# Shaping a minibinder for a bacterial NifU domain

How does a small protein hold on to a surface where flexible methionines and other oily side chains lie among polar and charged groups? Covering nonpolar atoms releases water, but any polar group covered along with them needs a new partner. This is the problem posed by a mostly helical site on the target, a bacterial NIF system FeS cluster assembly NifU C-terminal domain-containing protein.

Target sequence: MEQTIQAKIEEVLTMIRPSLRMDGGGIEFAGYDEKTGVVSVKMQGACVGCPMSQITLKMGVEAALKDAIPSITEVVSV

Starting binder, 74 residues: SRRLLKELIRLFKKMAKKLGVDSDEAIELFKKLSDKKIELFIKEIKKQEDESPEMQRRAFNIFKRLARFFAENQ

A model of the two together, with the target as the first chain:
């Protein structure tokens, strides 16, 4: 039984959520573009676009997703 | 590589000294990281150099948590 790409992404997001607690942020899957390998996520918090959100996005979320799912090229916030 | 790890340690210790906080635990975790992760930490730490001390403290704590996460999950 094969998981969908979304299900795999959500599994990884669940695994990293404990590491996100210090910045107060929630994260939700928002989309995946099969042509480009770009994952869209919605990050919740008062400081969208601030250095904390970018550190979490690029070091936490993107790095973890790319390690687990090679087809992913980039993760962006929406 | 050993050179990338030395640079990461140098940068992280510089940040810790500026903030008056301990860096020893995170440095031990950095030794377990792949070169790709070390390069990522170097890049993101450098981006924080011009931020306020308050923002740097918050970033520092995030860096420590991420180091633990990656070290534990390889």
């Amino acid at each position: 039984m094969e998981q969908t790409i979304q299900a795999k992404i959500e599994e990884v997001l669940t695994m990293i959520r404990p590491s996100l607690r210090m910045d107060g942020g929630g994260i939700e899957f928002a989309g995946y573009d099969e042509k480009t390998g770009v994952v869209s996520v919605k990050m919740q918090g008062a400081c969208v676009g601030c250095p904390m959100s970018q550190i979490t996005l690029k070091m936490g979320v993107e790095a973890a997703l790319k390690d687990a799912i090679p087809s992913i090229t980039e993760v962006v916030s929406v | 590589s050993r050179r990338l790890l030395k640079e990461l340690i140098r940068l992280f210790k510089k940040m810790a000294k500026k903030l008056g906080v301990d860096s020893d635990e995170a440095i031990e975790l950095f030794k377990k990281l792949s070169d790709k992760k070390i390069e990522l930490f170097i890049k993101e730490i450098k981006k924080q150099e011009d931020e306020s001390p308050e923002m740097q403290r918050r970033a520092f704590n995030i860096f420590k948590r991420l180091a633990r996460f990656f070290a534990e999950n390889q």

All structures and binding effects described here are predicted by computation, and none is measured.

The binder meets the site mainly through its third and fourth helices. Binder L40, F41, E44, F63, L66 and F70 gather around target M59, while binder K37 forms a salt bridge with target D67. Each candidate makes substitutions in the parent sequence, meaning the best binder so far, and is compared with it.

## Candidate 1

What happens when L40I swaps leucine for its isomer in helix 3?

The candidate is predicted to bind worse. Binder L40 rests against target M59, whereas the isoleucine version cannot be placed reliably on the target. Branching next to the backbone may suit this helix less well, though no contacts are available to confirm that. Leucine stays.

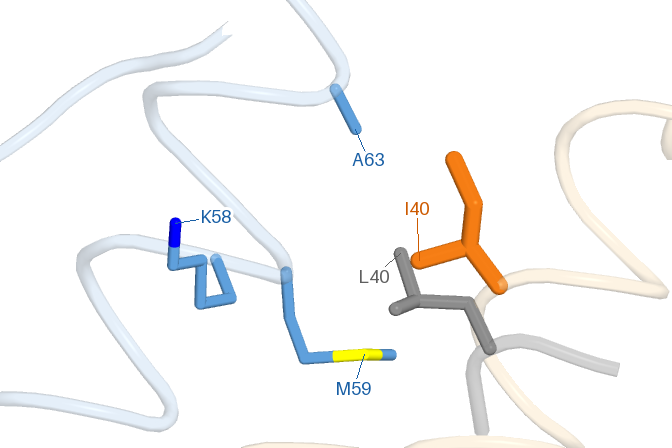
L40I, with the old side chain in gray, the new one in orange, and target K58, M59 and A63 in blue. Here and below, any dashes link polar atoms that lie close in one sampled model; a bond that most other predictions lack is treated as absent in the text.

## Candidate 2

How does R58Y, in helix 4, affect the design?

Predicted binding is about the same. The arginine touches target M52. Tyrosine reaches target D23 and I55 as well, and hydrogen-bonds to target T56 and the M52 backbone. Other contacts shift: binder I62, for example, trades target M52 for M59, and binder F63 loses target I55. Gains and losses may cancel, and the substitution is not kept.

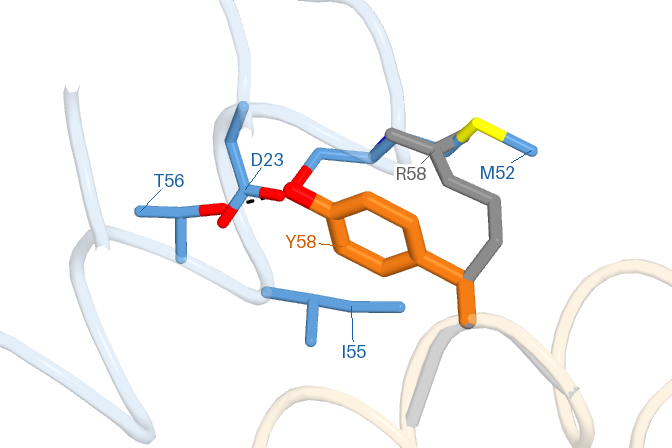
R58Y near target D23, M52, I55 and T56, with the old binder laid onto the new pose.

## Candidate 3

What does L40W do in helix 3?

It is predicted to bind worse. In place of leucine's contact with target M59, there is no dependable arrangement of the complex. With both an isomer and a much larger ring faring poorly, leucine's particular shape may matter, and the parent sequence retains it.

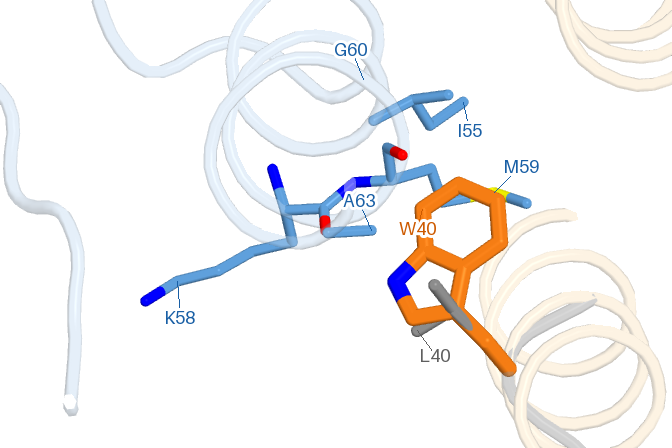
L40W laid onto the earlier design's pose, beside target I55, K58, M59, G60 and A63.

## Candidate 4

What follows from Q48M, farther along helix 3?

This candidate is predicted to bind far better. Glutamine lies against target I55, and methionine keeps that contact while adding target P51, although binder F70 loses target M59. A flexible nonpolar chain probably covers proline and isoleucine without the cost of stripping water from an amide. Q48M enters the parent sequence.

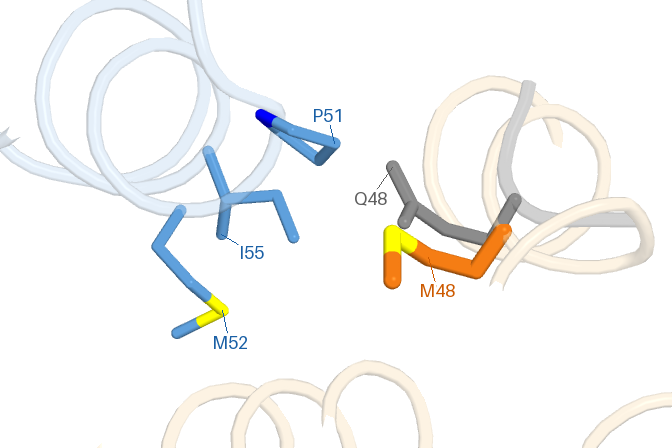
Q48M beside target P51, M52 and I55.

## Candidate 5

Does M55I, in helix 4, make a difference?

The prediction is essentially unchanged. Binder M55 sits against target M52 in the parent sequence, while the shorter isoleucine only grazes target P51 and M52. Close packing here seems to contribute little. Methionine remains.

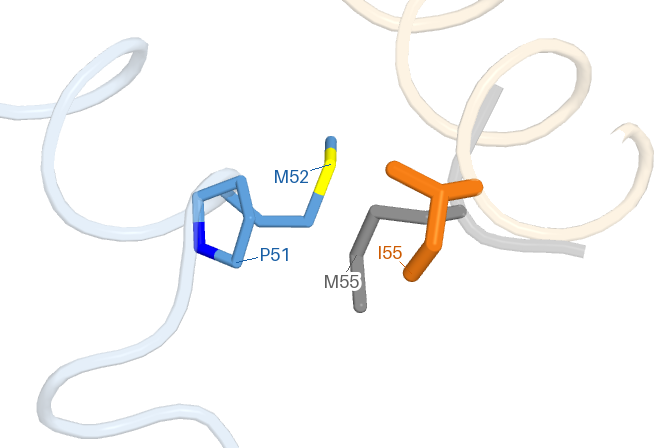
M55I next to target P51 and M52.

## Candidate 6

How does the binder respond to M48E in helix 3?

It is predicted to bind far worse. Methionine covers target P51 and I55, but with glutamate no trustworthy complex emerges. Neither of those target side chains can hydrogen-bond to a carboxylate, so burying the charge is probably costly. M48 is retained.

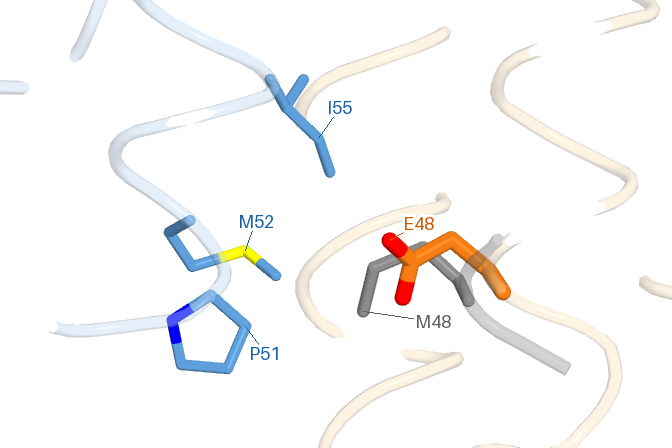
M48E with target P51, M52 and I55.

## Candidate 7

What is the effect of A59W in helix 4?

Much worse binding is predicted. Alanine only brushes target M52 and I55. Tryptophan does settle against target I55, but binder E51 loses target P51 and binder F69 loses target A64. Because those losses fall at opposite ends of the site, the ring may act as a wedge between the proteins. Alanine stays.

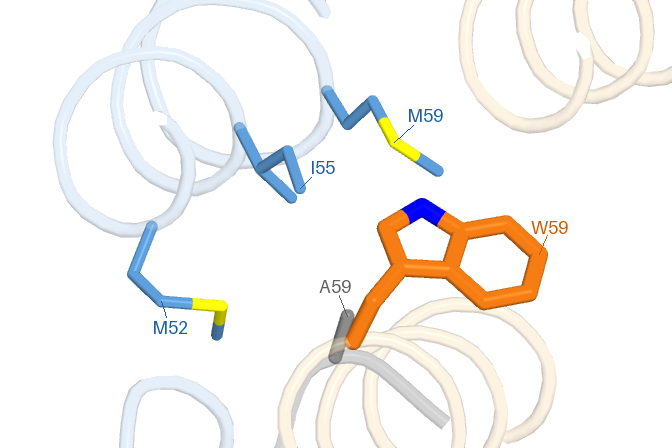
A59W among target M52, I55 and M59.

## Candidate 8

What do R65Y and F69N do together in helix 4?

The pair is predicted to bind far worse. In the parent sequence, R65 meets target S19, and F69 lies over target M15, I16 and A64. The candidate has no reliable placement. Exchanging a ring for a small amide on that oily patch is a plausible cause, but the two substitutions cannot be judged separately. Neither is kept.

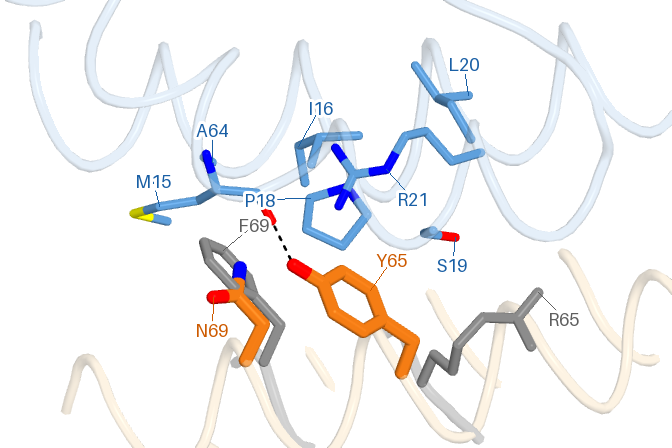
R65Y and F69N near target residues including M15, I16, S19, R21 and A64.

## Candidate 9

What comes of pairing E44T in helix 3 with I62K in helix 4?

The result is predicted to bind better. Threonine keeps glutamate's contact with target M59 and adds target I55. Where isoleucine touches just target M52, lysine runs along target L20, M52 and I55 and hydrogen-bonds to target T56 and the L20 backbone. Binder F69 gives up target A64.

Lysine seems suited to this spot because its hydrocarbon stem meets nonpolar neighbors while its tip finds oxygen partners. Still, either substitution could supply the gain, and both are carried forward.

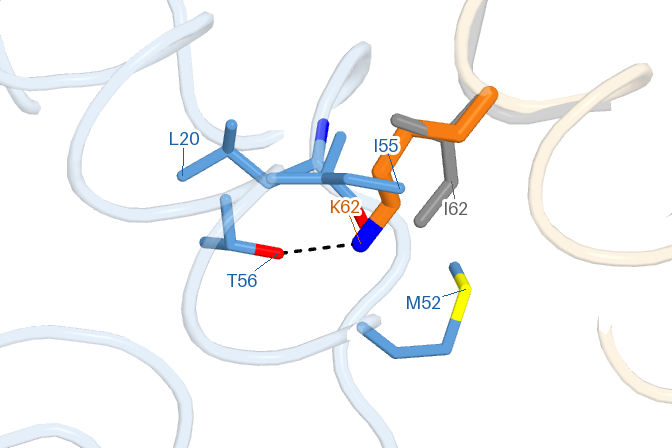
I62K with target L20, M52, I55 and T56.

## Candidate 10

How do L66F and F70V fare in helix 4?

Together they are predicted to bind far worse. Binder L66 normally lies on target M59 and G60, and binder F70 on target A63 and A64. With one enlarged and the other shortened, the binder's position becomes uncertain. Crowding, lost coverage or both could be responsible, and the parent sequence stands.

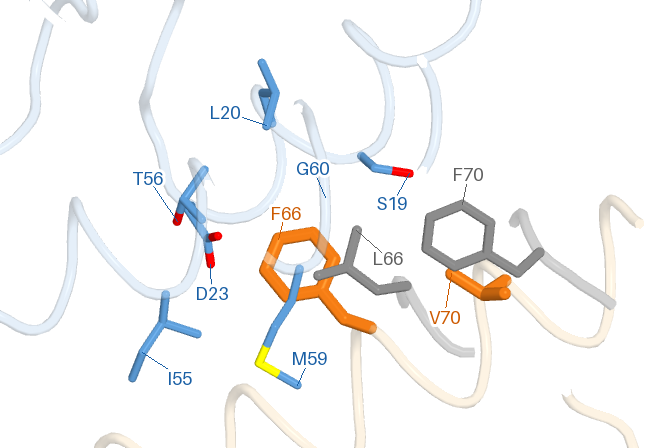
L66F and F70V, with target residues including L20, T56, M59 and G60.

## Candidate 11

What does L66T do on its own?

Predicted binding is far worse. Leucine covers target M59 and G60, and the threonine version yields no convincing complex. Glycine leaves room on the target helix that a short, polar side chain probably fills poorly, and threonine is also less favorable within the binder's own helix. Leucine is kept.

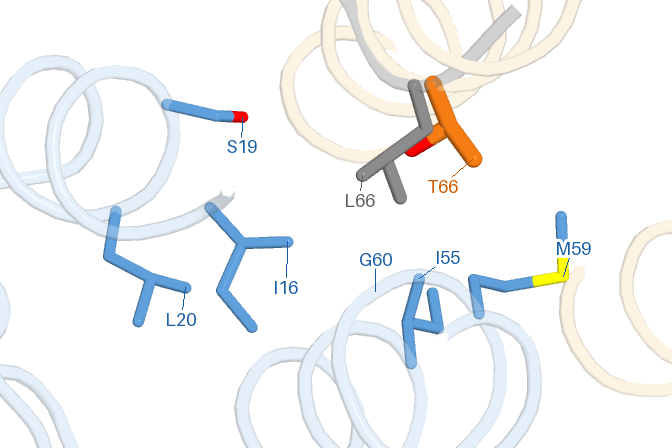
L66T near target I16, S19, L20, I55, M59 and G60.

## Candidate 12

What happens with the adjacent helix 3 substitutions L40R and F41L?

The candidate is predicted to bind worse. Both positions still touch target M59. Arginine adds contact with target A63, a salt bridge to target E62 and a hydrogen bond to the target K58 backbone, but it also approaches the positive charge of target K66. Meanwhile binder T44 and F63 lose target M59, and binder R65 loses a hydrogen bond to the target S19 backbone. The new polar contacts apparently do not repay these costs, and both substitutions are dropped.

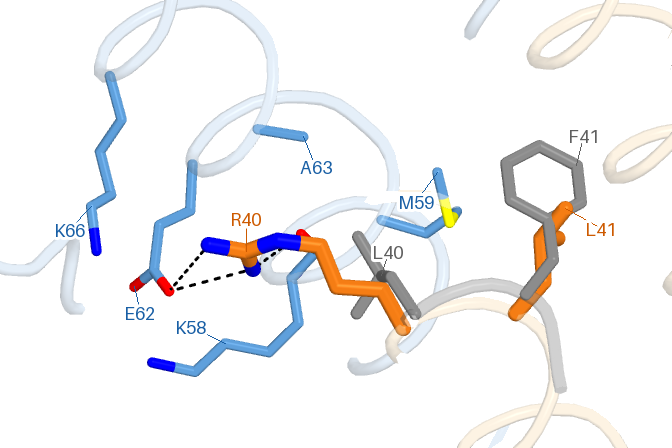
L40R and F41L beside target K58, M59, E62, A63 and K66.

## Candidate 13

How does F69V play out near the end of helix 4?

It is predicted to bind much worse. Phenylalanine spans target M15 and I16, while valine leaves the complex without a well-defined arrangement. Since valine is also nonpolar, the ring's reach or flat shape probably matters. F69 stays.

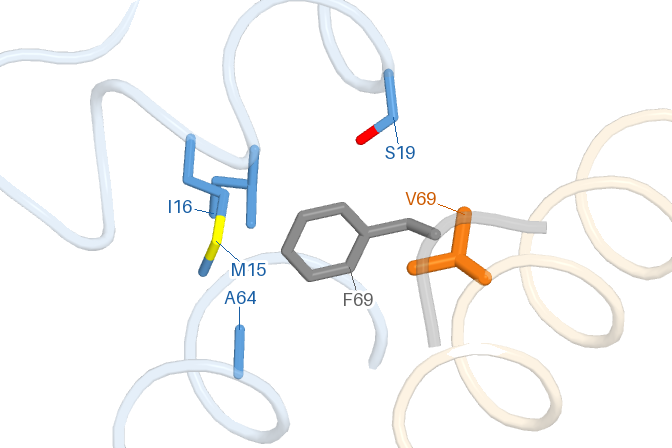
F69V with target M15, I16, S19 and A64.

## Candidate 14

What does T44Y change in helix 3?

Better binding is predicted. Threonine touches target I55 and M59, and tyrosine extends that footprint to target Q54 and K58. A broad ring with a polar tip plausibly suits this border between oily and polar surface. Y44 joins the parent sequence.

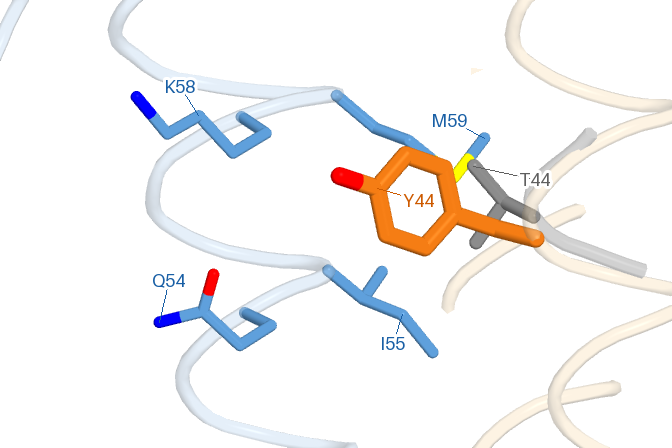
T44Y against target Q54, I55, K58 and M59.

## Candidate 15

Where do K62I and L66N, both in helix 4, take the design?

This combination is predicted to bind far worse. Isoleucine cannot make lysine's hydrogen bonds to target T56 and the L20 backbone, and asparagine puts an amide where leucine covers target M59 and G60. No credible binding geometry is found, so either explanation remains an inference. The parent sequence is unchanged.

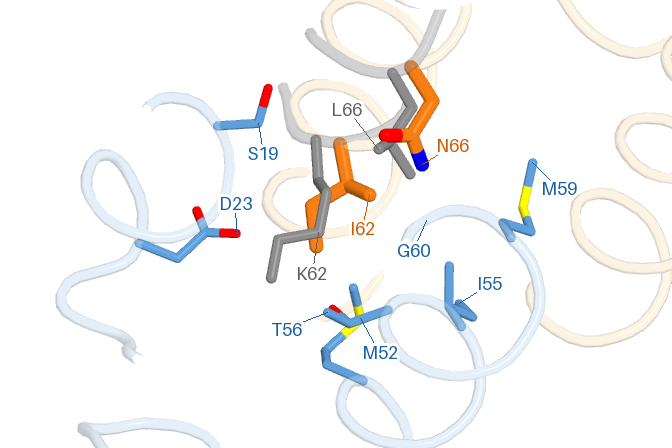
K62I and L66N near target residues including M52, I55, T56, M59 and G60.

## Candidate 16

And what if L66N comes with A59W, in the same helix?

Again the candidate is predicted to bind far worse. Alanine's light touch on target M52 and I55 and leucine's contact with target M59 and G60 give way to a complex too uncertain to read. A59W is already unfavorable alone in an earlier parent sequence, so this says little about asparagine itself. Neither is adopted.

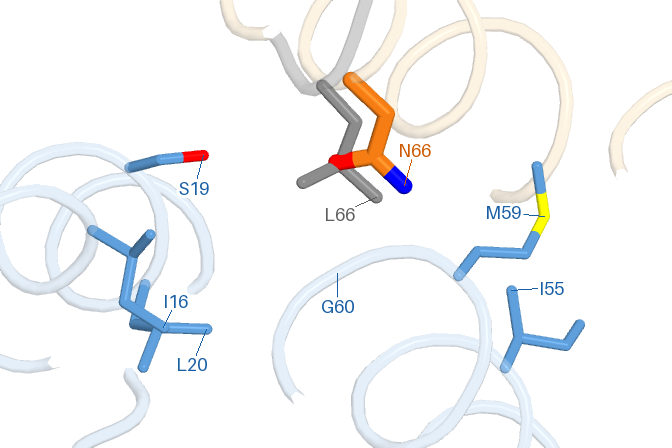
L66N among target I16, S19, L20, I55, M59 and G60.

## Candidate 17

What results from Y44V in helix 3 plus F69W in helix 4?

The prediction is for far worse binding. Valine keeps target I55 and M59 but lacks tyrosine's reach to target Q54 and K58. Tryptophan keeps target M15 and I16, adds target S19 and A64, and hydrogen-bonds to the M15 backbone. Elsewhere, binder M48 loses target I55 and binder K62 loses target L20. Either substitution might unsettle the wider fit, and both are discarded.

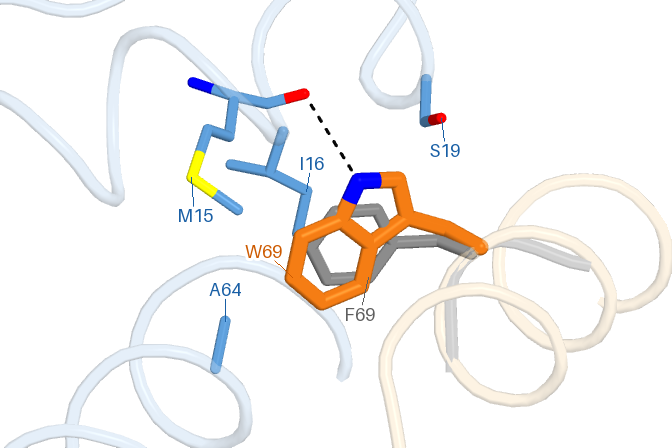
F69W beside target M15, I16, S19 and A64.

## Candidate 18

How does helix 3 take M48R?

The candidate is predicted to bind far worse. Like methionine, arginine meets target P51 and I55, and it even hydrogen-bonds to the P51 backbone. Binder M55 gains target P51, but binder Y44 loses target Q54 and I55, and binder K62 loses target L20. Taken with M48E, this suggests that the patch disfavors charge of either sign. Methionine stays.

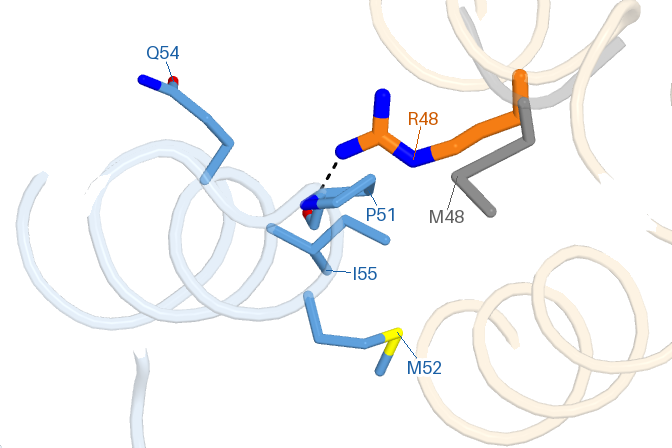
M48R with target P51, M52, Q54 and I55.

## Candidate 19

What does L66F do by itself in helix 4?

It is predicted to bind about as well as the parent sequence. Phenylalanine keeps leucine's contacts with target M59 and G60 and adds target S19, L20, I55 and T56, while binder K62 loses target L20. The ring seems tolerated without benefit, so leucine remains. This points toward F70V as the trouble in candidate 10, although the parent sequence there differs at position 44.

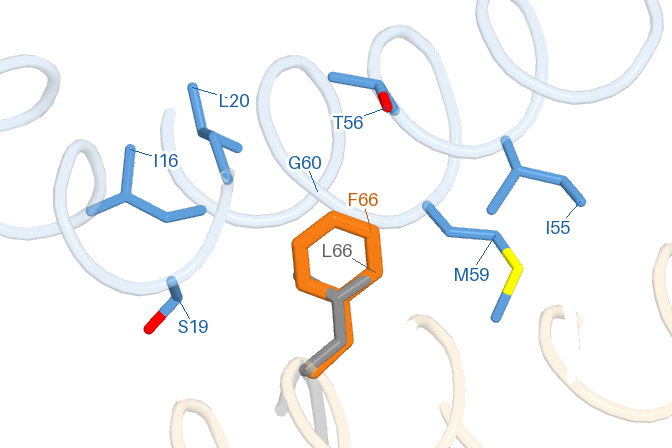
L66F amid target I16, S19, L20, I55, T56, M59 and G60.

## What this target wants from a binder

The best design is candidate 14, which carries E44Y, Q48M and I62K relative to the start. It is predicted to bind far better than the starting binder, and its interface is modelled with confidence.

Final sequence: SRRLLKELIRLFKKMAKKLGVDSDEAIELFKKLSDKKIELFIKYIKKMEDESPEMQRRAFNKFKRLARFFAENQ

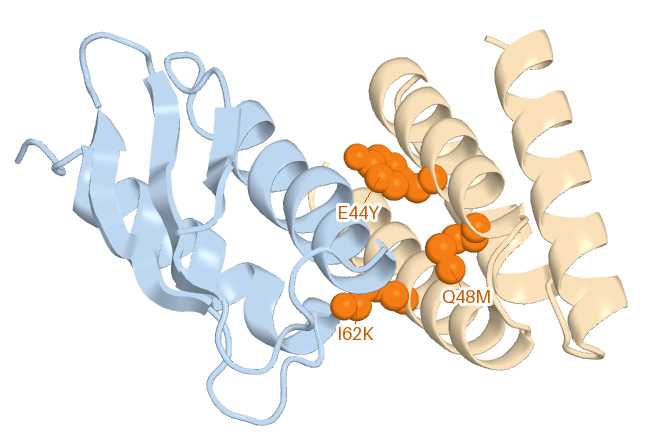
The final complex, with the target in pale blue, the binder in pale orange and the side chains that differ from the start as orange spheres.

On binder helix 3, the predictions favor a flexible nonpolar methionine at 48 over target P51 and I55, the clearest single gain. They also favor tyrosine at 44, spanning target Q54, I55, K58 and M59, and leucine over the alternatives tried at 40.

On helix 4, they favor a sizeable nonpolar residue, leucine or phenylalanine, at 66 over target M59 and G60, and phenylalanine at 69 on target M15 and I16. Lysine at 62, bonding to target T56 and the L20 backbone, and phenylalanine at 70, covering target A63 and A64, also appear useful, though that evidence comes from paired substitutions. Binder positions 55 and 58 tolerate the replacements tried.

The predictions argue against charge at binder position 48, tryptophan's bulk at 59, and small or polar side chains at 66 and 69. They also give no reward here to extra hydrogen bonds or salt bridges that arrive at the expense of packing around target I55 and M59.